A binder for this site has to satisfy two kinds of chemistry at once: exposed hydrophobic side chains on a β-sheet, and lysine-rich loops at its edges. The target is the UPF0235 protein ENF58_00035 from Candidatus Altarchaeota, and the binder is an 80-residue helical miniprotein. All structures and outcomes here are computed, with each edit judged from a predicted interface and nothing measured.

Target sequence: MLECIREGKKGVLVDIRVIPNSKKEGLGYDKFGKRLKLRISSPATDGRANKQLIRIFSDLFGNCEIILGKFSRKKTILVRNWDIEHISRILGDRLDLGDDLDDIY

Starting binder: SDYDFYRDTIASAFKLLEELGVDDEDINKFVKRFYGLSDEQVYELAKELEEIVEQYEGKSYEELRDALFNKLFEVYEELQ

Structure prediction before any mutation:
Amino acid sequence: MLECIREGKKGVLVDIRVIPNSKKEGLGYDKFGKRLKLRISSPATDGRANKQLIRIFSDLFGNCEIILGKFSRKKTILVRNWDIEHISRILGDRLDLGDDLDDIY
Amino acid sequence: SDYDFYRDTIASAFKLLEELGVDDEDINKFVKRFYGLSDEQVYELAKELEEIVEQYEGKSYEELRDALFNKLFEVYEELQ
């Protein structure tokens, strides 16, 4: 189970580091930050990255929301209506495990 | 964006505290007391909460929970 995923009282918390303006969208894992790395094409400006992040996670899990880091690339989302093992499995299956050092600018 | 974005930030902190086990009674007291905040007060509180989140990066969720709760309680007491 990924260290970026935690069960809460009513939902599941997922810790994410967003990498905006990426030419290649994808999902990785920041081992040192213990955050899911989300590469998205949207720029970081004025909620566009947030909108794309929520669309991606809503397509996977249904309704979710950003509850920490709305103005930061380090965000936490709350996912409802799914258990932590299901979420972990789906995210784990989508990880690109070779996606670590390419994120440096 | 306008002050709705900052009000959403405060509401998100309440949801996080609920997820981390803070009693619903305490959350409800904050919700009721903070409903009447001015736009300036909302902006200032949202900024302070975000600063705490940044300061506690890498800390346990329990440490973050306690820091956020203490800040909200401090403001709650000031609005007496």

The starting design is the current lead until a mutant outranks it. The first mutant has leucine in place of Phe5, which touches target Lys70 and Phe71, and glutamine in place of Glu50, which also touches Phe71. It ranks about the same and is set aside. Both new residues still meet Phe71, though Leu5 loses Lys70, so neither the ring nor the charge seems essential.

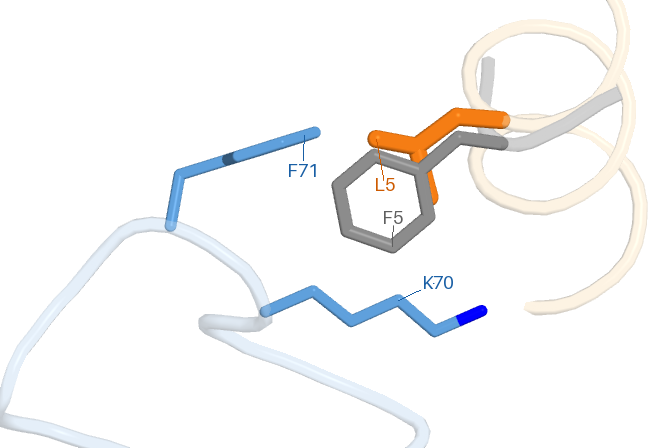
Leucine (orange) in place of Phe5 (gray), beside target Lys70 and Phe71 (blue). The close-ups each come from a single predicted structure, whose polar contacts are dashed; the text goes by what most predictions agree on, which may be fewer bonds.

Next come aspartate in place of Glu19, aspartate in place of Glu50 and isoleucine in place of Tyr61. Glu19, on the first helix, hydrogen-bonds to the target's Lys9–Gly11 loop backbone. Tyr61, on the fourth, lies against target Arg6, Leu13 and Asp15 and hydrogen-bonds to Asp15 and Thr76. This mutant ranks worse and cannot be placed reliably. Shorter side chains may fall short of those partners.

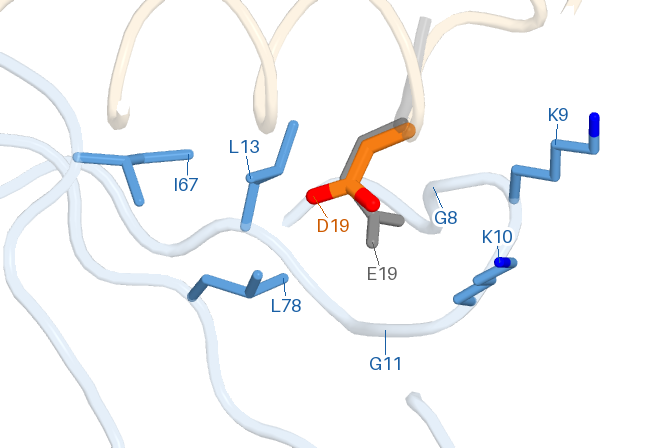
Aspartate in place of Glu19, overlaid on the earlier pose near target Lys9, Lys10 and Gly11.

Lysine in place of Glu19 is paired with glutamine in place of Glu62, the salt-bridge partner of target Arg6. The pair is expected to reduce affinity, and its docking is uncertain. Lysine cannot accept hydrogen bonds from the loop backbone, and both edits remove negative charge facing a basic surface; either could matter.

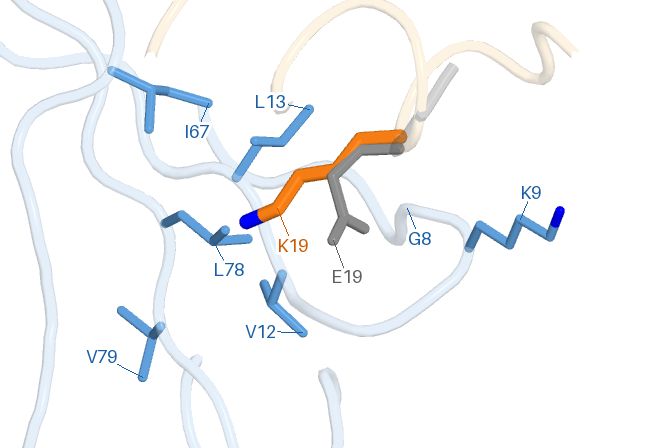
Lysine in place of Glu19, overlaid on the earlier pose near target Gly8, Lys9 and Leu78.

Another mutant carries asparagine in place of Lys15, isoleucine in place of Glu18 and phenylalanine in place of Tyr61. Lys15 and Glu18 form salt bridges with target Glu65 and Lys10, respectively. It ranks worse, with no dependable pose. Those charges and the tyrosine hydroxyl vanish together, so I cannot apportion the loss.

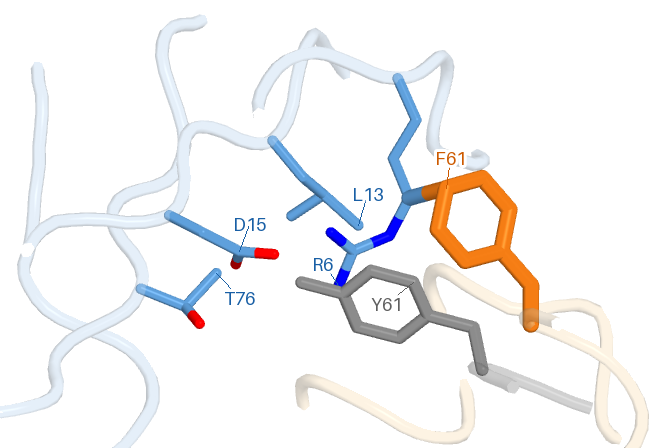
Phenylalanine in place of Tyr61, with target Arg6, Leu13, Asp15 and Thr76.

Isoleucine in place of Leu20, which rests on target Arg6, comes with aspartate in place of Glu50, beside target Phe71. Conservative as they look, these edits rank worse and leave the binding mode unresolved. Both residues favor helices less than those they replace, which may contribute.

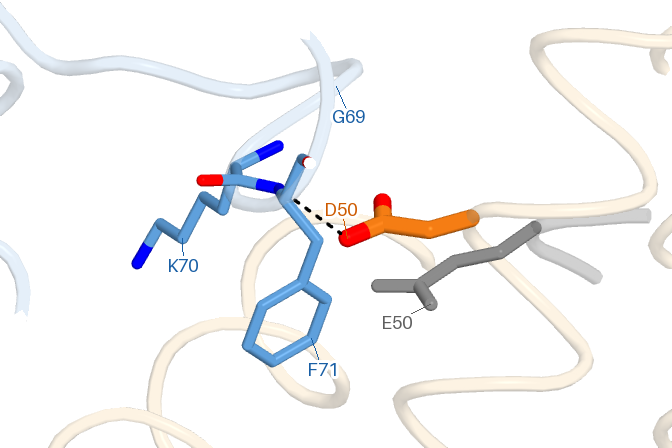
Aspartate in place of Glu50, with target Gly69, Lys70 and Phe71.

On the first helix, a mutant has arginine in place of Tyr6, tyrosine in place of Asp8 and aspartate in place of Glu18. The old residues contact target Phe71, Lys70 and Lys10, respectively. Predicted affinity falls, and no clear pose emerges. Added positive charge near the target's lysines is one plausible cause.

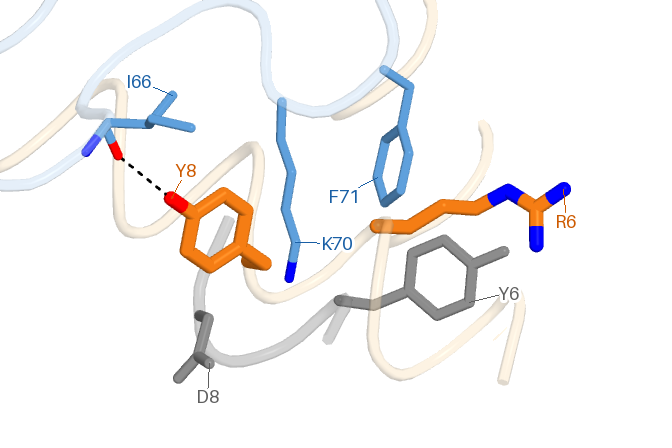
Tyrosine in place of Asp8 and arginine in place of Tyr6, near target Lys70 and Phe71.

Now take tyrosine in place of Glu19 and glutamine in place of Leu20, the neighbors that meet the target's Lys9 loop and Arg6. The result ranks worse, its position uncertain. A bulky ring probably cannot reproduce glutamate's fit against the loop backbone.

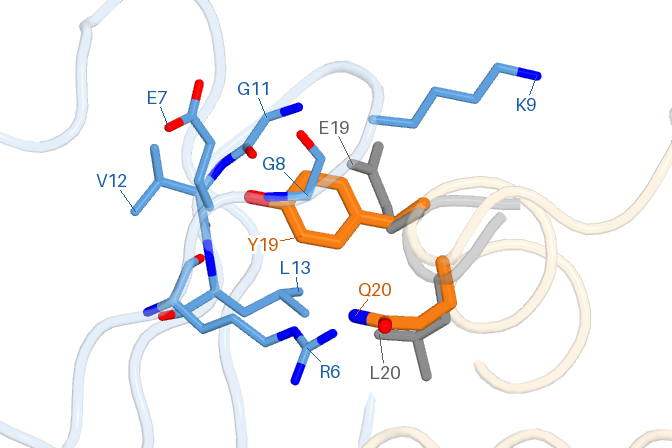
Tyrosine in place of Glu19 and glutamine in place of Leu20, overlaid on the earlier pose near target Arg6 and Lys9.

Methionine in place of Lys15 and leucine in place of Glu19 change the residues facing target Glu65 and the Lys9 loop. This is expected to reduce affinity, and the model finds no convincing arrangement. Hydrocarbon may preserve some packing, but it supplies neither a salt bridge nor side-chain hydrogen bonds.

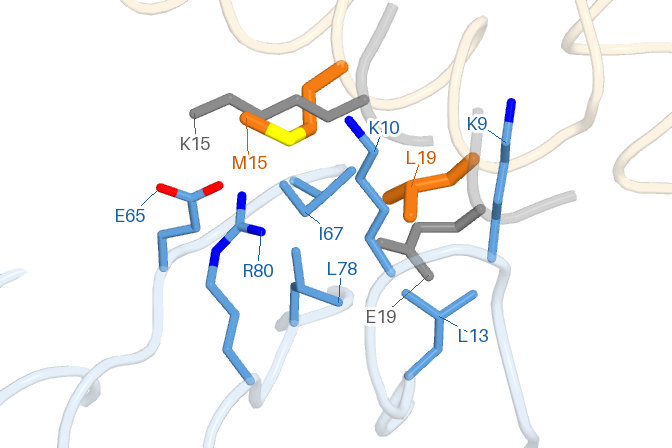
Leucine in place of Glu19 and methionine in place of Lys15, near target Lys9, Glu65 and Leu78.

Ser12 sits against target Ile67 and hydrogen-bonds to Lys70. Tyrosine in place of Ser12, together with asparagine in place of Lys15, the partner of Glu65, ranks worse. Without a trustworthy pose, I can only suspect that the ring crowds the strand or that the salt bridge is missed.

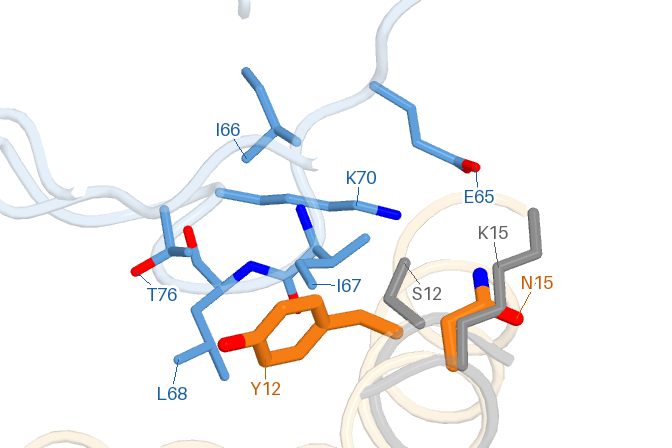
Tyrosine in place of Ser12 and asparagine in place of Lys15, overlaid on the earlier pose near target Glu65, Ile67 and Lys70.

Methionine in place of Phe5, alanine in place of Glu18 and tryptophan in place of Leu20 alter the contacts with target Phe71, Lys10 and Arg6. The mutant ranks worse and has no well-defined placement. Position 5 tolerates leucine, so suspicion leans toward the other edits.

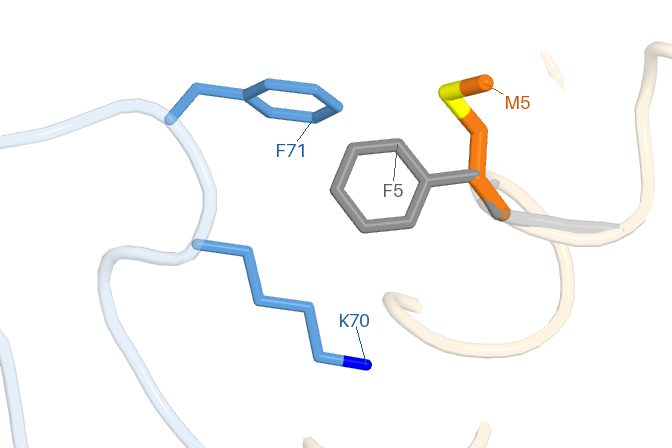
Methionine in place of Phe5, overlaid on the earlier pose beside target Lys70 and Phe71.

Glutamine in place of Glu18 and alanine in place of Leu20 revisit the contacts with target Lys10 and Arg6. Affinity is expected to drop, and the docking is again doubtful. Lost charge or lost nonpolar bulk could be responsible.

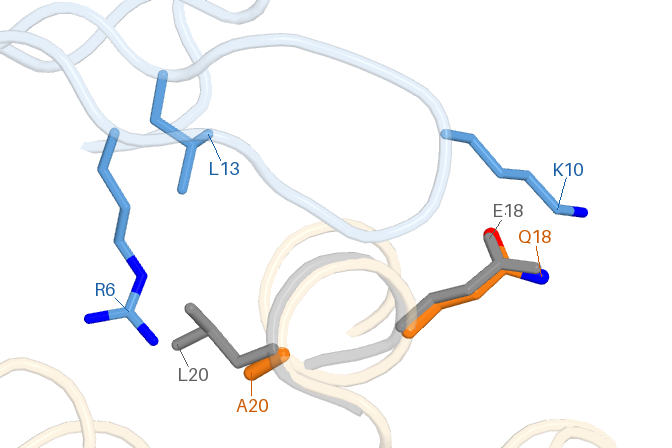
Alanine in place of Leu20 and glutamine in place of Glu18, overlaid on the earlier pose near target Arg6 and Lys10.

Threonine in place of Leu20 and arginine in place of Glu62 change two residues that touch target Arg6. The combination ranks worse, without a settled pose. Repulsion between the arginines is a reasonable guess.

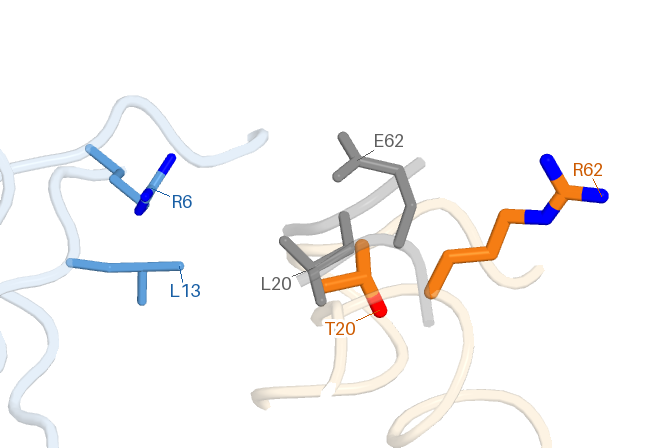
Threonine in place of Leu20 and arginine in place of Glu62, near target Arg6 and Leu13.

The next mutant has asparagine in place of Ala13, glutamine in place of Glu19 and aspartate in place of Glu57. Ala13 grazes target Ile67, Glu19 holds the Lys9 loop, and Glu57 pairs with target Arg35 while touching Lys74. It ranks better, and all three edits enter the current lead. Asn13 remains peripheral, Gln19 keeps the loop hydrogen bonds, and Asp57 forms salt bridges with both Arg35 and Lys74. Binder Thr9 gains contact with Phe71, while binder Glu18 and Asp24 lose their salt bridges. Asp57 may explain the gain, though nothing isolates it. Position 19 seems to need glutamate's length and a hydrogen-bond acceptor more than its charge.

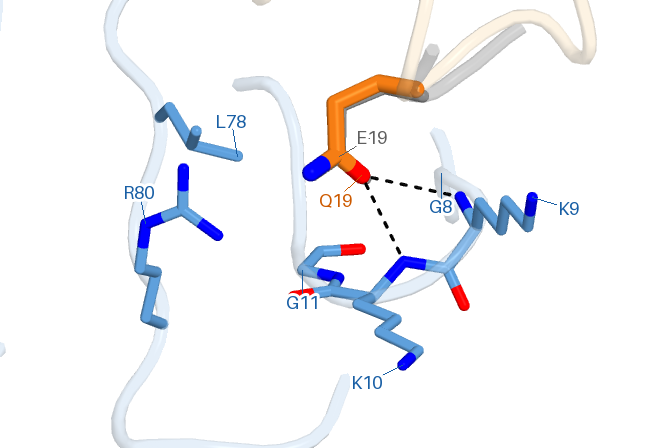
Glutamine in place of Glu19, with target Lys9, Lys10, Gly11 and Leu78.

On this background come asparagine in place of Lys15, the partner of target Glu65, and arginine in place of Tyr61, which covers target Arg6, Leu13 and Asp15. The mutant ranks far worse and cannot be docked with confidence. Arginine might pair with Asp15, but it would also put positive charge beside Arg6 and remove the ring from Leu13. Asn15 may share the blame.

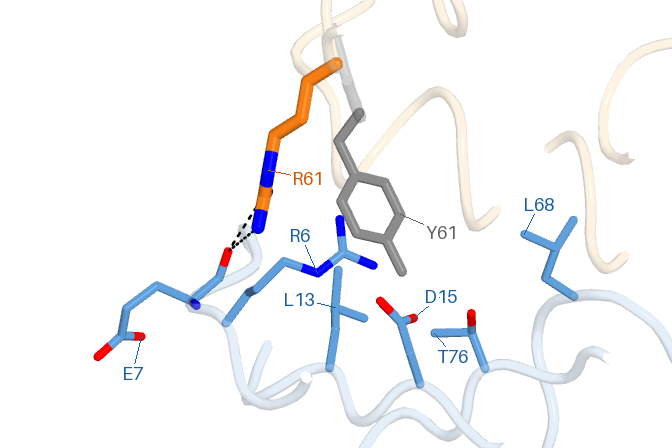
Arginine in place of Tyr61, with target Arg6, Leu13, Asp15 and Thr76.

Phenylalanine in place of Leu16, which now touches target Ile67 and Leu68, accompanies aspartate in place of Glu18, now only brushing target Lys9. The pair is expected to enhance affinity and is carried into the current lead. Phe16 reaches Leu13 as well, and binder Asp18 and Asp24 both pair with Lys9. Gln19 gains contact with Leu13 and Glu50 with Gly69, though Tyr61 loses its hydrogen bond to Thr76. Fuller coverage of the hydrophobic patch is a likely reason. Asp18 also appears in an earlier, worse mutant, so its value is unclear.

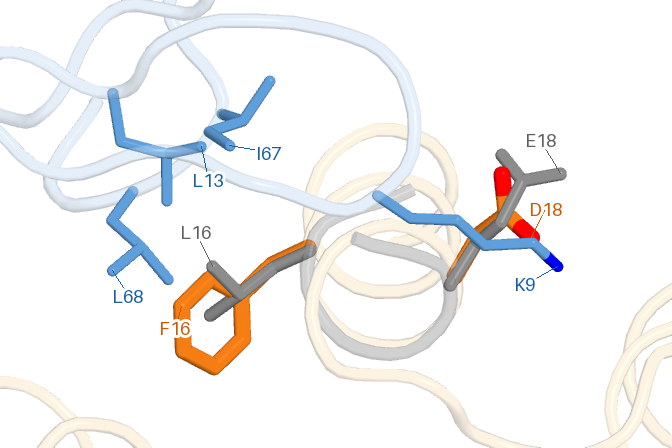
Phenylalanine in place of Leu16 and aspartate in place of Glu18, with target Lys9, Leu13, Ile67 and Leu68.

Glycine in place of Ser12 is combined with phenylalanine in place of Lys47. Ser12 now touches target Ile67 and hydrogen-bonds to Lys70 and the Ile66 backbone, while Lys47, on the third helix, has no persistent partner. This ranks better and becomes the current lead. Phe47 settles against target Phe71, Gly12 only skims Ile67, and Lys15 gains contact with Ile67. Binder Thr9 and Leu64 lose touch with Phe71 and Leu68, respectively. The new aromatic contact may outweigh the lost hydrogen bonds, but the edits are not tested separately.

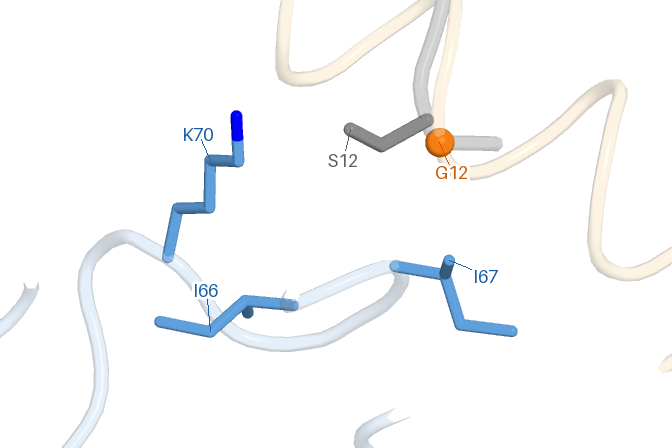
Glycine in place of Ser12, with target Ile66, Ile67 and Lys70.

That mutant is the best overall, ranking far better than the start with a confidently predicted interface. It carries Gly12, Asn13, Phe16, Asp18, Gln19, Phe47 and Asp57.

Final binder: SDYDFYRDTIAGNFKFLDQLGVDDEDINKFVKRFYGLSDEQVYELAFELEEIVEQYDGKSYEELRDALFNKLFEVYEELQ

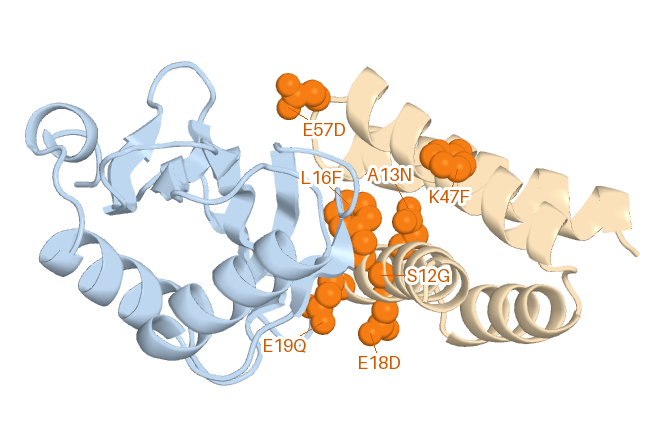
The final complex, with the target pale blue, the binder pale orange and the changed side chains as orange spheres.

The predictions favor a nonpolar center. Binder Phe16 and Val53 cover the target's Leu13, Ile67 and Leu68 patch, while binder Phe5, Tyr6, Ala46 and Phe47 surround target Phe71. Around this center, they favor glutamine or glutamate at binder position 19 for the Lys9 loop backbone, and tyrosine at 61 for target Arg6, Leu13 and Asp15. Complementary charges complete the rim: binder Lys15 for target Glu65, Asp57 for Arg35 and Lys74, and Glu62 for Arg6. Binder Glu50 and Glu54 add hydrogen bonds to the target's Gly69–Ser72 loop, whereas the Lys9 salt bridges do not persist in the final model.

The predictions disfavor bulk at binder position 12, shorter, basic or hydrophobic residues at 19, aspartate at 50, positive charge near target Arg6, and replacing Lys15, Leu20 or Tyr61. Each of these warnings rests on combined edits, so none is established for a single residue.